Reading a minibinder interface, one substitution at a time

The target is a ketosteroid isomerase-related protein from Pseudomonadota.

Target sequence: MELMAVAKQLVERVRDGDGTRLLDEIYDEDARSIEAWSPEGQDRETRGLDALRGKHAWWDEHMETHAMEVEGPFPHGRDKFALIYQVDATDRSNDQRFQMREVAVYTVADGKITREEFFYDRPG

Starting minibinder: MREEIRRAMEGMSPEERRIMEEYLAAIERIERELKAGELSERERGILSSILSIMSMALRPAVRGEGSMRLIRVYMEIYRRAMRRLSR

Computed backbone of the complex, before any changes:
Amino acid sequence: MELMAVAKQLVERVRDGDGTRLLDEIYDEDARSIEAWSPEGQDRETRGLDALRGKHAWWDEHMETHAMEVEGPFPHGRDKFALIYQVDATDRSNDQRFQMREVAVYTVADGKITREEFFYDRPG
Amino acid sequence: MREEIRRAMEGMSPEERRIMEEYLAAIERIERELKAGELSERERGILSSILSIMSMALRPAVRGEGSMRLIRVYMEIYRRAMRRLSR
């Protein structure tokens, strides 16, 4: 099954800590990444693999990830699946450790992820 | 669509049915807040995003292709967002 095969591959690679290589292997070149929130007047959408690599590089530079747990995959329609991430990390800029739950919904076409949408509550 | 949801809920346990009733009520609450229109752009974006993901999960849930775990997580996100709005 193309959708769930992609989903299982993603789950496996996230658990192995191999997120950057995923962009080269299972993402479409024009994949879009949509955040749950953005500053007023800014686009929540990031387009293309180079921009997505920049987001991964930013996280690695600014955060120390202690644990990333993933639940799923959960079917979310015929061409979508969802994962639930539980993140335990420290923000390097202020040494504040935090924990966050995030849901990501992925759209798959032709064996590649074409869209990822992130949903999370904002820390208060 | 509402009839399909109602029928699916008849097959759920009492606890699951109660959760789904709260879930549907939450969706309606978000729709009302978005219609009433006294939200900042940030607040509107957040609620629209939550409405979108909660709505997307309904069809899989009623078809037995979803998970109550995911429904519960979305309810947590909803509750936290609504608490922030009341402040």

Every structure and binding outcome here is a computed prediction, with no experimental measurement behind it.

In the binder's fourth helix, R80 packs against the target's D121 and forms a salt bridge with it. Would you expect R80K to loosen the binder's hold?

Result: No, the predicted hold is about the same. Lysine stays against D121 without the salt bridge, which suggests that the pairing is dispensable. The starting sequence remains the working design.

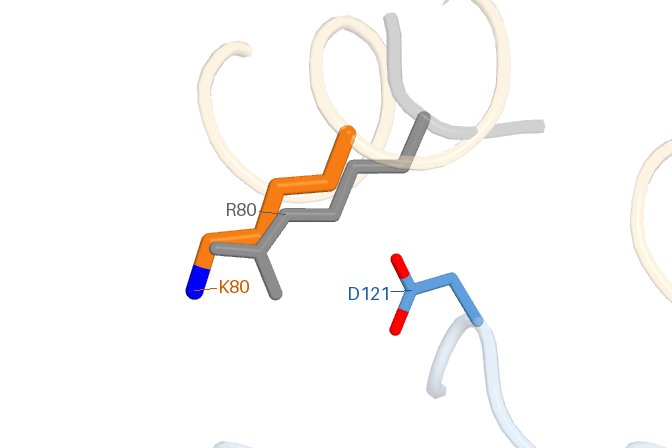
R80K beside the target's D121, with the old side chain gray, the new one orange and target residues blue. Here and below, any dashes link polar atoms that lie close in one sampled model; the description keeps to bonds found in a majority of the models.

M56, in the binder's third helix, rests on the target's H76 and K80. What would you expect from M56K?

Result: Expect roughly unchanged binding. Lysine keeps the contact with H76 but leaves K80, its long carbon chain perhaps standing in for methionine. The substitution is not kept.

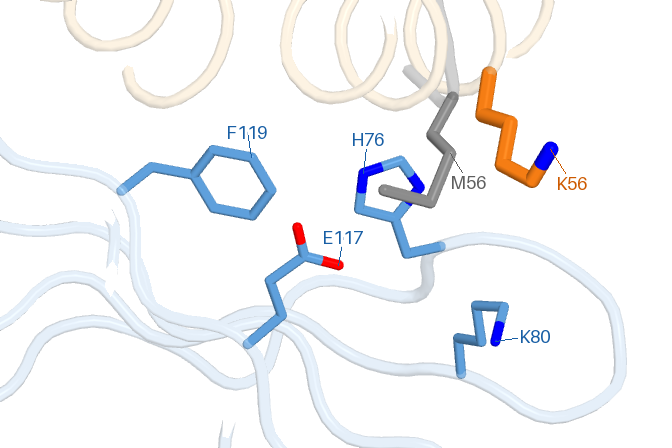
M56K with the target's H76, K80, E117 and F119.

The binder's E76, in helix 4, forms a salt bridge with the target's R101. Would E76D tighten or loosen the grip?

Result: Tighten it, by prediction. The bridge survives, and the binder's I77 and R84 gain contact with the target's V103 and W37, respectively. The shorter acid may let the helix settle better. E76D enters the working design.

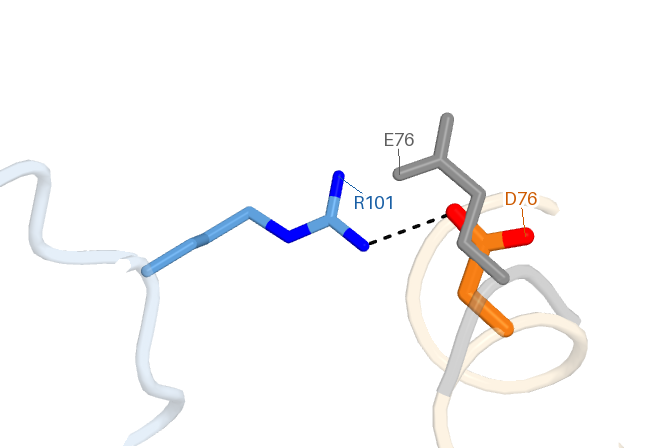
E76D with the target's R101.

The binder's S49, in helix 3, hydrogen-bonds to the target's E117 and lies against F119. With S49E, the binder no longer binds as well as the working design: true or false?

Result: True, it is predicted to bind less well. Glutamate forms a salt bridge with the target's R44, but gives up both of serine's contacts and puts negative charge near E117. Repulsion probably outweighs the new bridge, and serine stays.

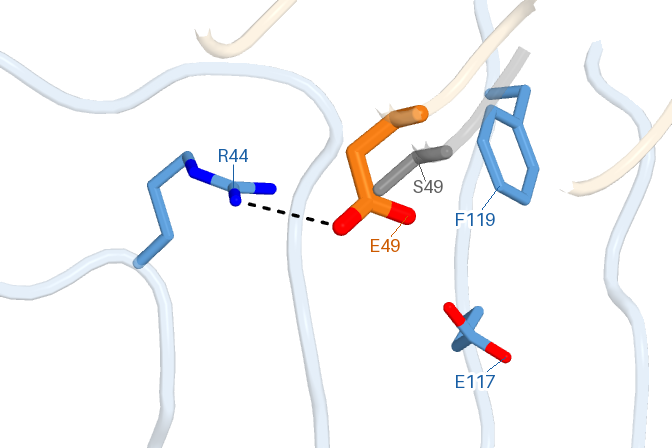
S49E among the target's R44, E117 and F119.

I46, also in the binder's helix 3, leans on the target's W37. Does the I46G variant lose affinity?

Result: No, predicted affinity is preserved. Glycine makes no lasting contact and the binder shifts, losing its S49 contacts while its P60 meets the target's H76 and G77. These gains may offset the losses. The working design keeps isoleucine.

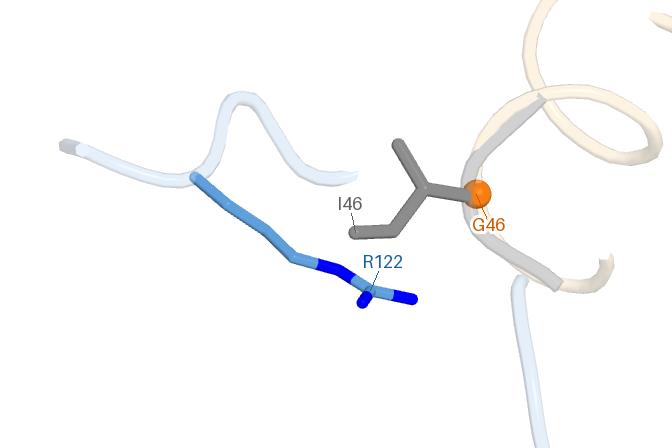
I46G near the target's R122, with the old binder superimposed on the new pose.

Earlier in that helix, the binder's R42 hydrogen-bonds to the backbone of the target's S38. Would you expect R42E to loosen the hold?

Result: Yes, the modelled hold loosens. Glutamate only grazes the target's W37, and the bond to S38 is gone, plausibly because a carboxylate cannot donate a hydrogen bond as arginine does. Arginine stays.

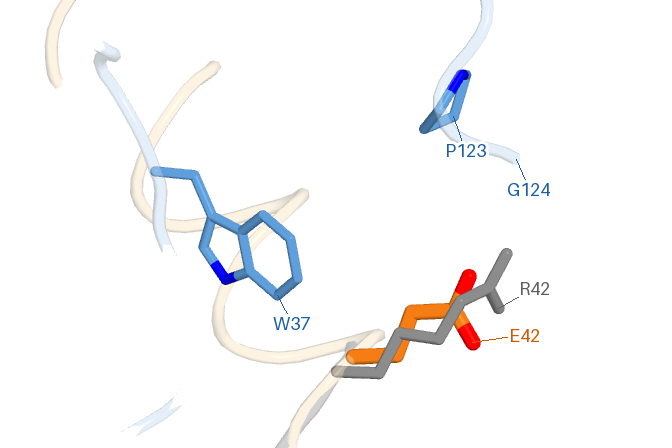
R42E near the target's W37, P123 and G124, with the old binder superimposed on the new pose.

The binder's V73, in helix 4, sits against the target's I84 and R101. What would you expect if V73N were applied?

Result: Expect much weaker binding. Asparagine keeps both neighbors and even adds a hydrogen bond to R101. That bond probably cannot repay the cost of pressing a polar amide against the nonpolar I84. The substitution is dropped.

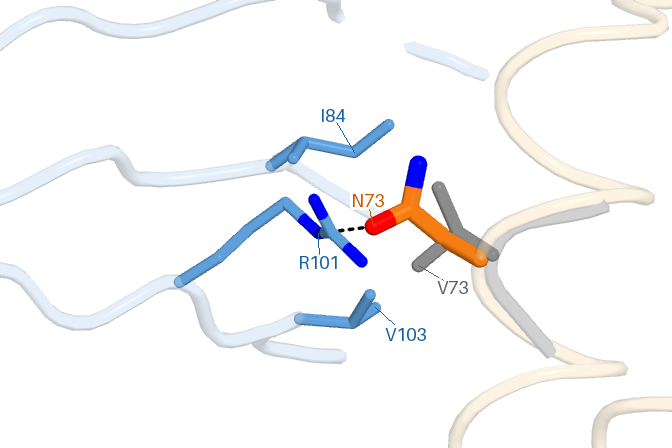
V73N with the target's I84, R101 and V103.

Next door, the binder's Y74 packs against the target's H76 and V103 and hydrogen-bonds to H76. Would Y74L tighten or loosen the grip?

Result: Loosen it, in the model. Leucine still touches V103 but loses H76 entirely, so nonpolar bulk seems to do only part of tyrosine's job. Tyrosine stays.

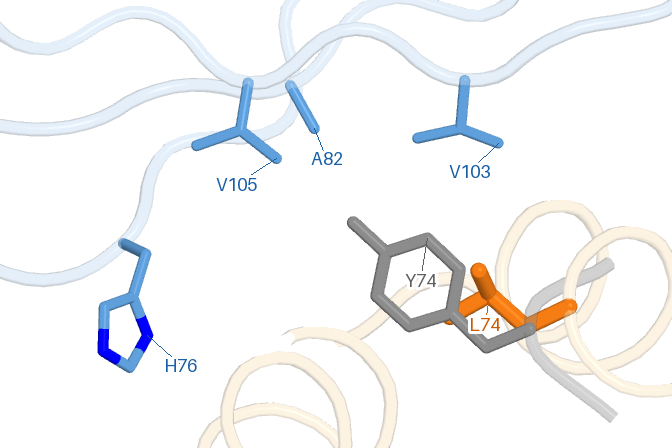
Y74L with the target's H76, A82, V103 and V105.

The binder's I50, in helix 3, only brushes the target's F119. With I50E, binding falls below that of the working design: true or false?

Result: True, and the predicted loss is large. Glutamate lies against F119, where its charge probably loses water without finding a partner. Even a position with little contact can be choosy about chemistry. Isoleucine stays.

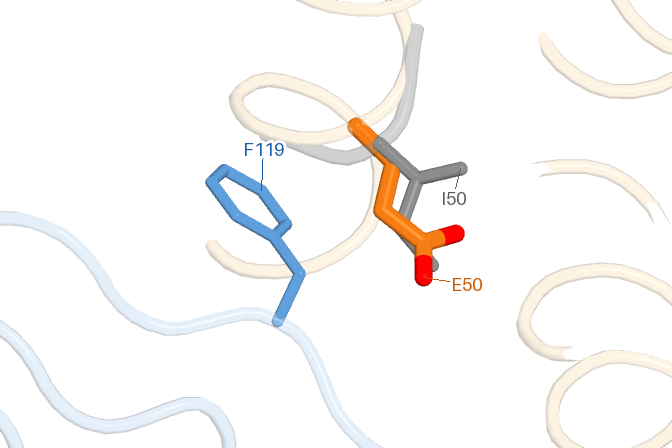
I50E beside the target's F119.

This step repeats an earlier substitution, now with E76D in place. The binder's R80 packs and forms a salt bridge with the target's D121, while lying near the similarly charged R101. Does the R80K variant lose affinity here?

Result: No, computed affinity is about the same. The binder shifts, and lysine leaves D121 while remaining near R101. Again the bridge appears unnecessary, and the working design is unchanged.

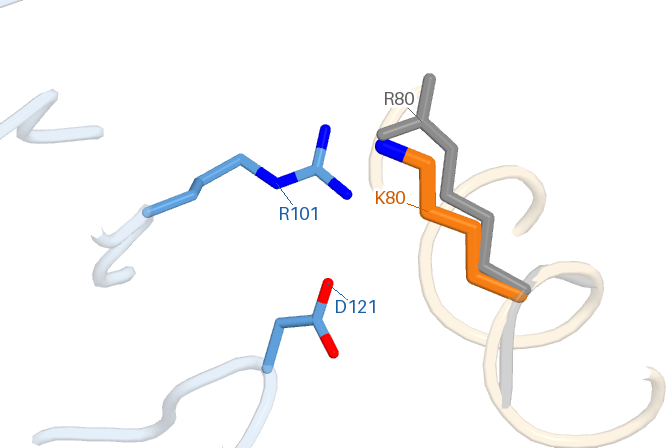
R80K with the target's R101 and D121, with the old binder superimposed on the new pose.

Start from that same binder arginine, paired with the target's D121 and close to R101. Would you expect R80H to loosen the hold?

Result: No, it is predicted to tighten it. Histidine nestles against the target's W37, D121 and R122, and the binder's I77 gains contact with the target's F119. A compact, mostly neutral ring may fit here while avoiding the repulsion from R101 that both arginine and lysine can face. R80H joins the working design.

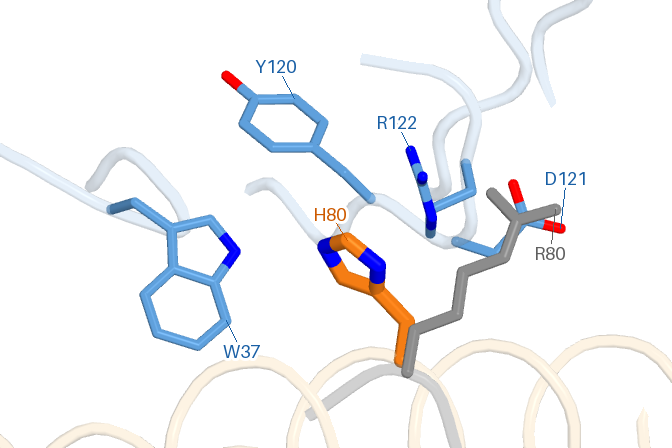
R80H among the target's W37, Y120, D121 and R122.

The binder's I77, in helix 4, now contacts the target's V103, F119 and D121. What would you expect from I77L?

Result: Expect much weaker binding. Leucine keeps F119 and reaches the target's Y120, but leaves V103 and D121, and the binder's H80 loses the target's R122. These side chains are isomers, so branching shape probably matters more than greasiness alone. Isoleucine stays.

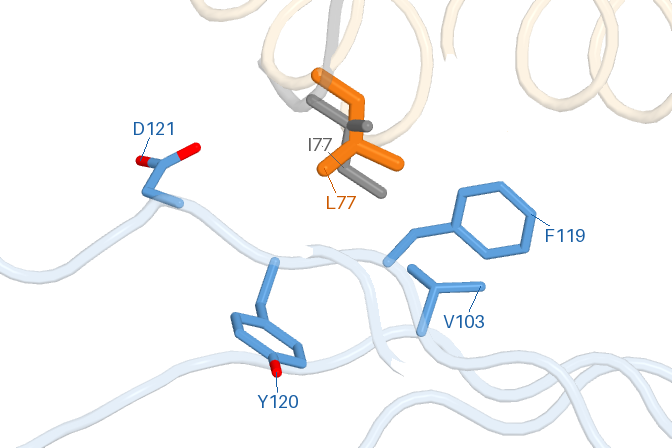
I77L with the target's V103, F119, Y120 and D121.

Return to the binder's Y74, with its hydrogen bond to the target's H76 and its packing on H76 and V103. Would Y74S tighten or loosen the grip?

Result: Loosen it greatly, by prediction. Serine holds no stable contact, and the binder adopts a different pose. A hydroxyl without the ring seems unable to reach H76 or fill the space. The substitution is dropped.

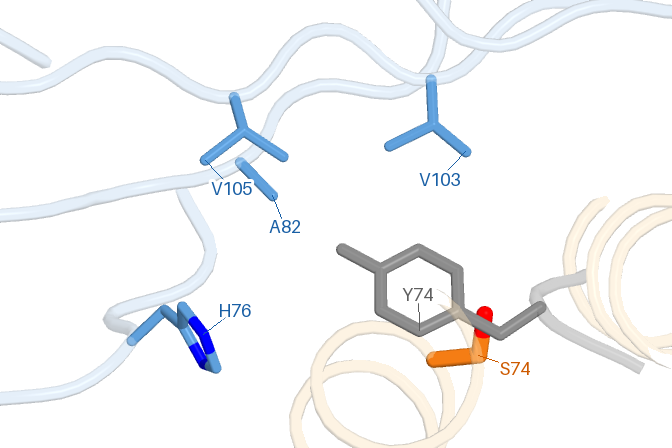
Y74S with the target's H76, A82, V103 and V105.

Take the same binder tyrosine, set against the target's H76 and V103. With Y74R, the binder falls short of the working design: true or false?

Result: True, it is predicted to bind far less well. No reliable pose emerges, so there are no contacts to interpret. Together with leucine and serine, this suggests that the site wants an uncharged ring that can also hydrogen-bond. Tyrosine stays.

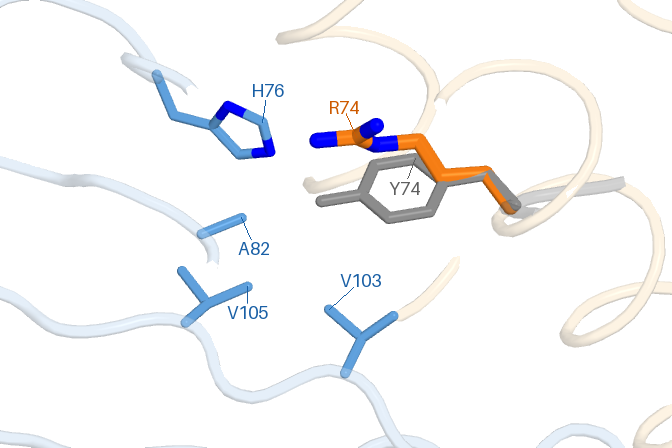
The Y74R variant superimposed on the earlier design's pose, with the target's H76, A82, V103 and V105.

P60, in the binder's helix 3, has no persistent target contact in the working design. Does the P60D variant lose affinity?

Result: No, it gains predicted affinity. Aspartate hydrogen-bonds to the target's H76, and farther along the helix the binder's G45 and S49 gain hydrogen bonds to the target's R44. The new bonds probably help, and removing proline may also ease the helix. P60D joins the working design.

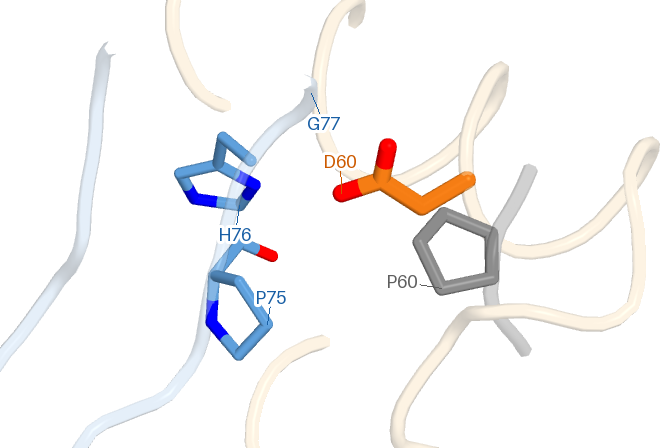
P60D beside the target's P75, H76 and G77.

The binder's L70, in helix 4, fits against the target's F74, A82 and I84. Would you expect L70F to loosen the hold?

Result: Yes, the modelled hold loosens greatly. Phenylalanine keeps these contacts and adds the target's H76, but the binder's S67 and R69 lose their packing on the target's F74. The larger ring may crowd a space that leucine already fills. Leucine stays.

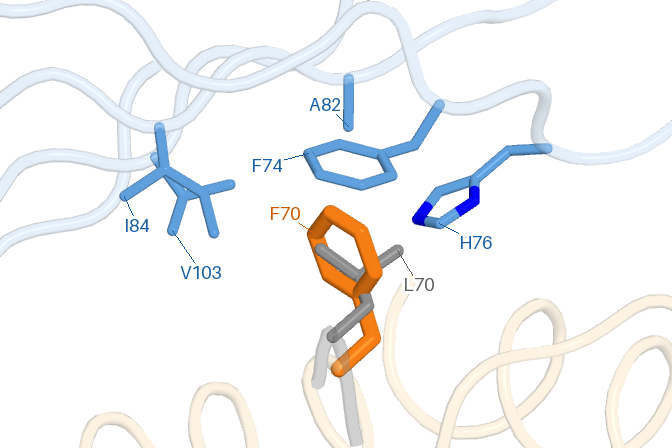
L70F with the target's F74, H76, A82, I84 and V103.

The best design overall carries E76D, R80H and P60D. It is predicted to bind far better than the starting design, with a confidently modelled interface.

Final minibinder: MREEIRRAMEGMSPEERRIMEEYLAAIERIERELKAGELSERERGILSSILSIMSMALRDAVRGEGSMRLIRVYMDIYRHAMRRLSR

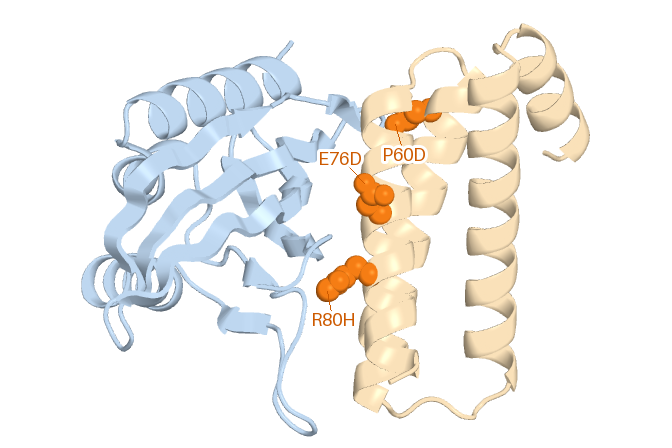
The final complex, with the target pale blue, the binder pale orange and the side chains that differ from the start as orange spheres.

The predictions favor a binder whose nonpolar side chains closely fit the target's strands. That means leucine at binder position 70 against the target's F74, A82 and I84, valine at 73 against I84, isoleucine at 77 against V103 and F119, and isoleucine at 50 beside F119. Tyrosine at binder position 74 is favored over every replacement tried, supplying both packing and a hydrogen bond to the target's H76.

Around this core, the models prefer aspartate at binder position 60 for the target's H76, aspartate at 76 for R101, histidine at 80 against D121 and R122, serine at 49 for E117 and R44, and arginine at 42 for the S38 backbone. Binder positions 46 and 56 tolerate the substitutions tried.

The predictions argue against acids at binder positions 42, 49 and 50, a polar amide at 73, extra bulk at 70 and altered branching at 77. In these models, a new salt bridge or hydrogen bond is no guarantee of a better design when the side chain suits its other neighbors poorly.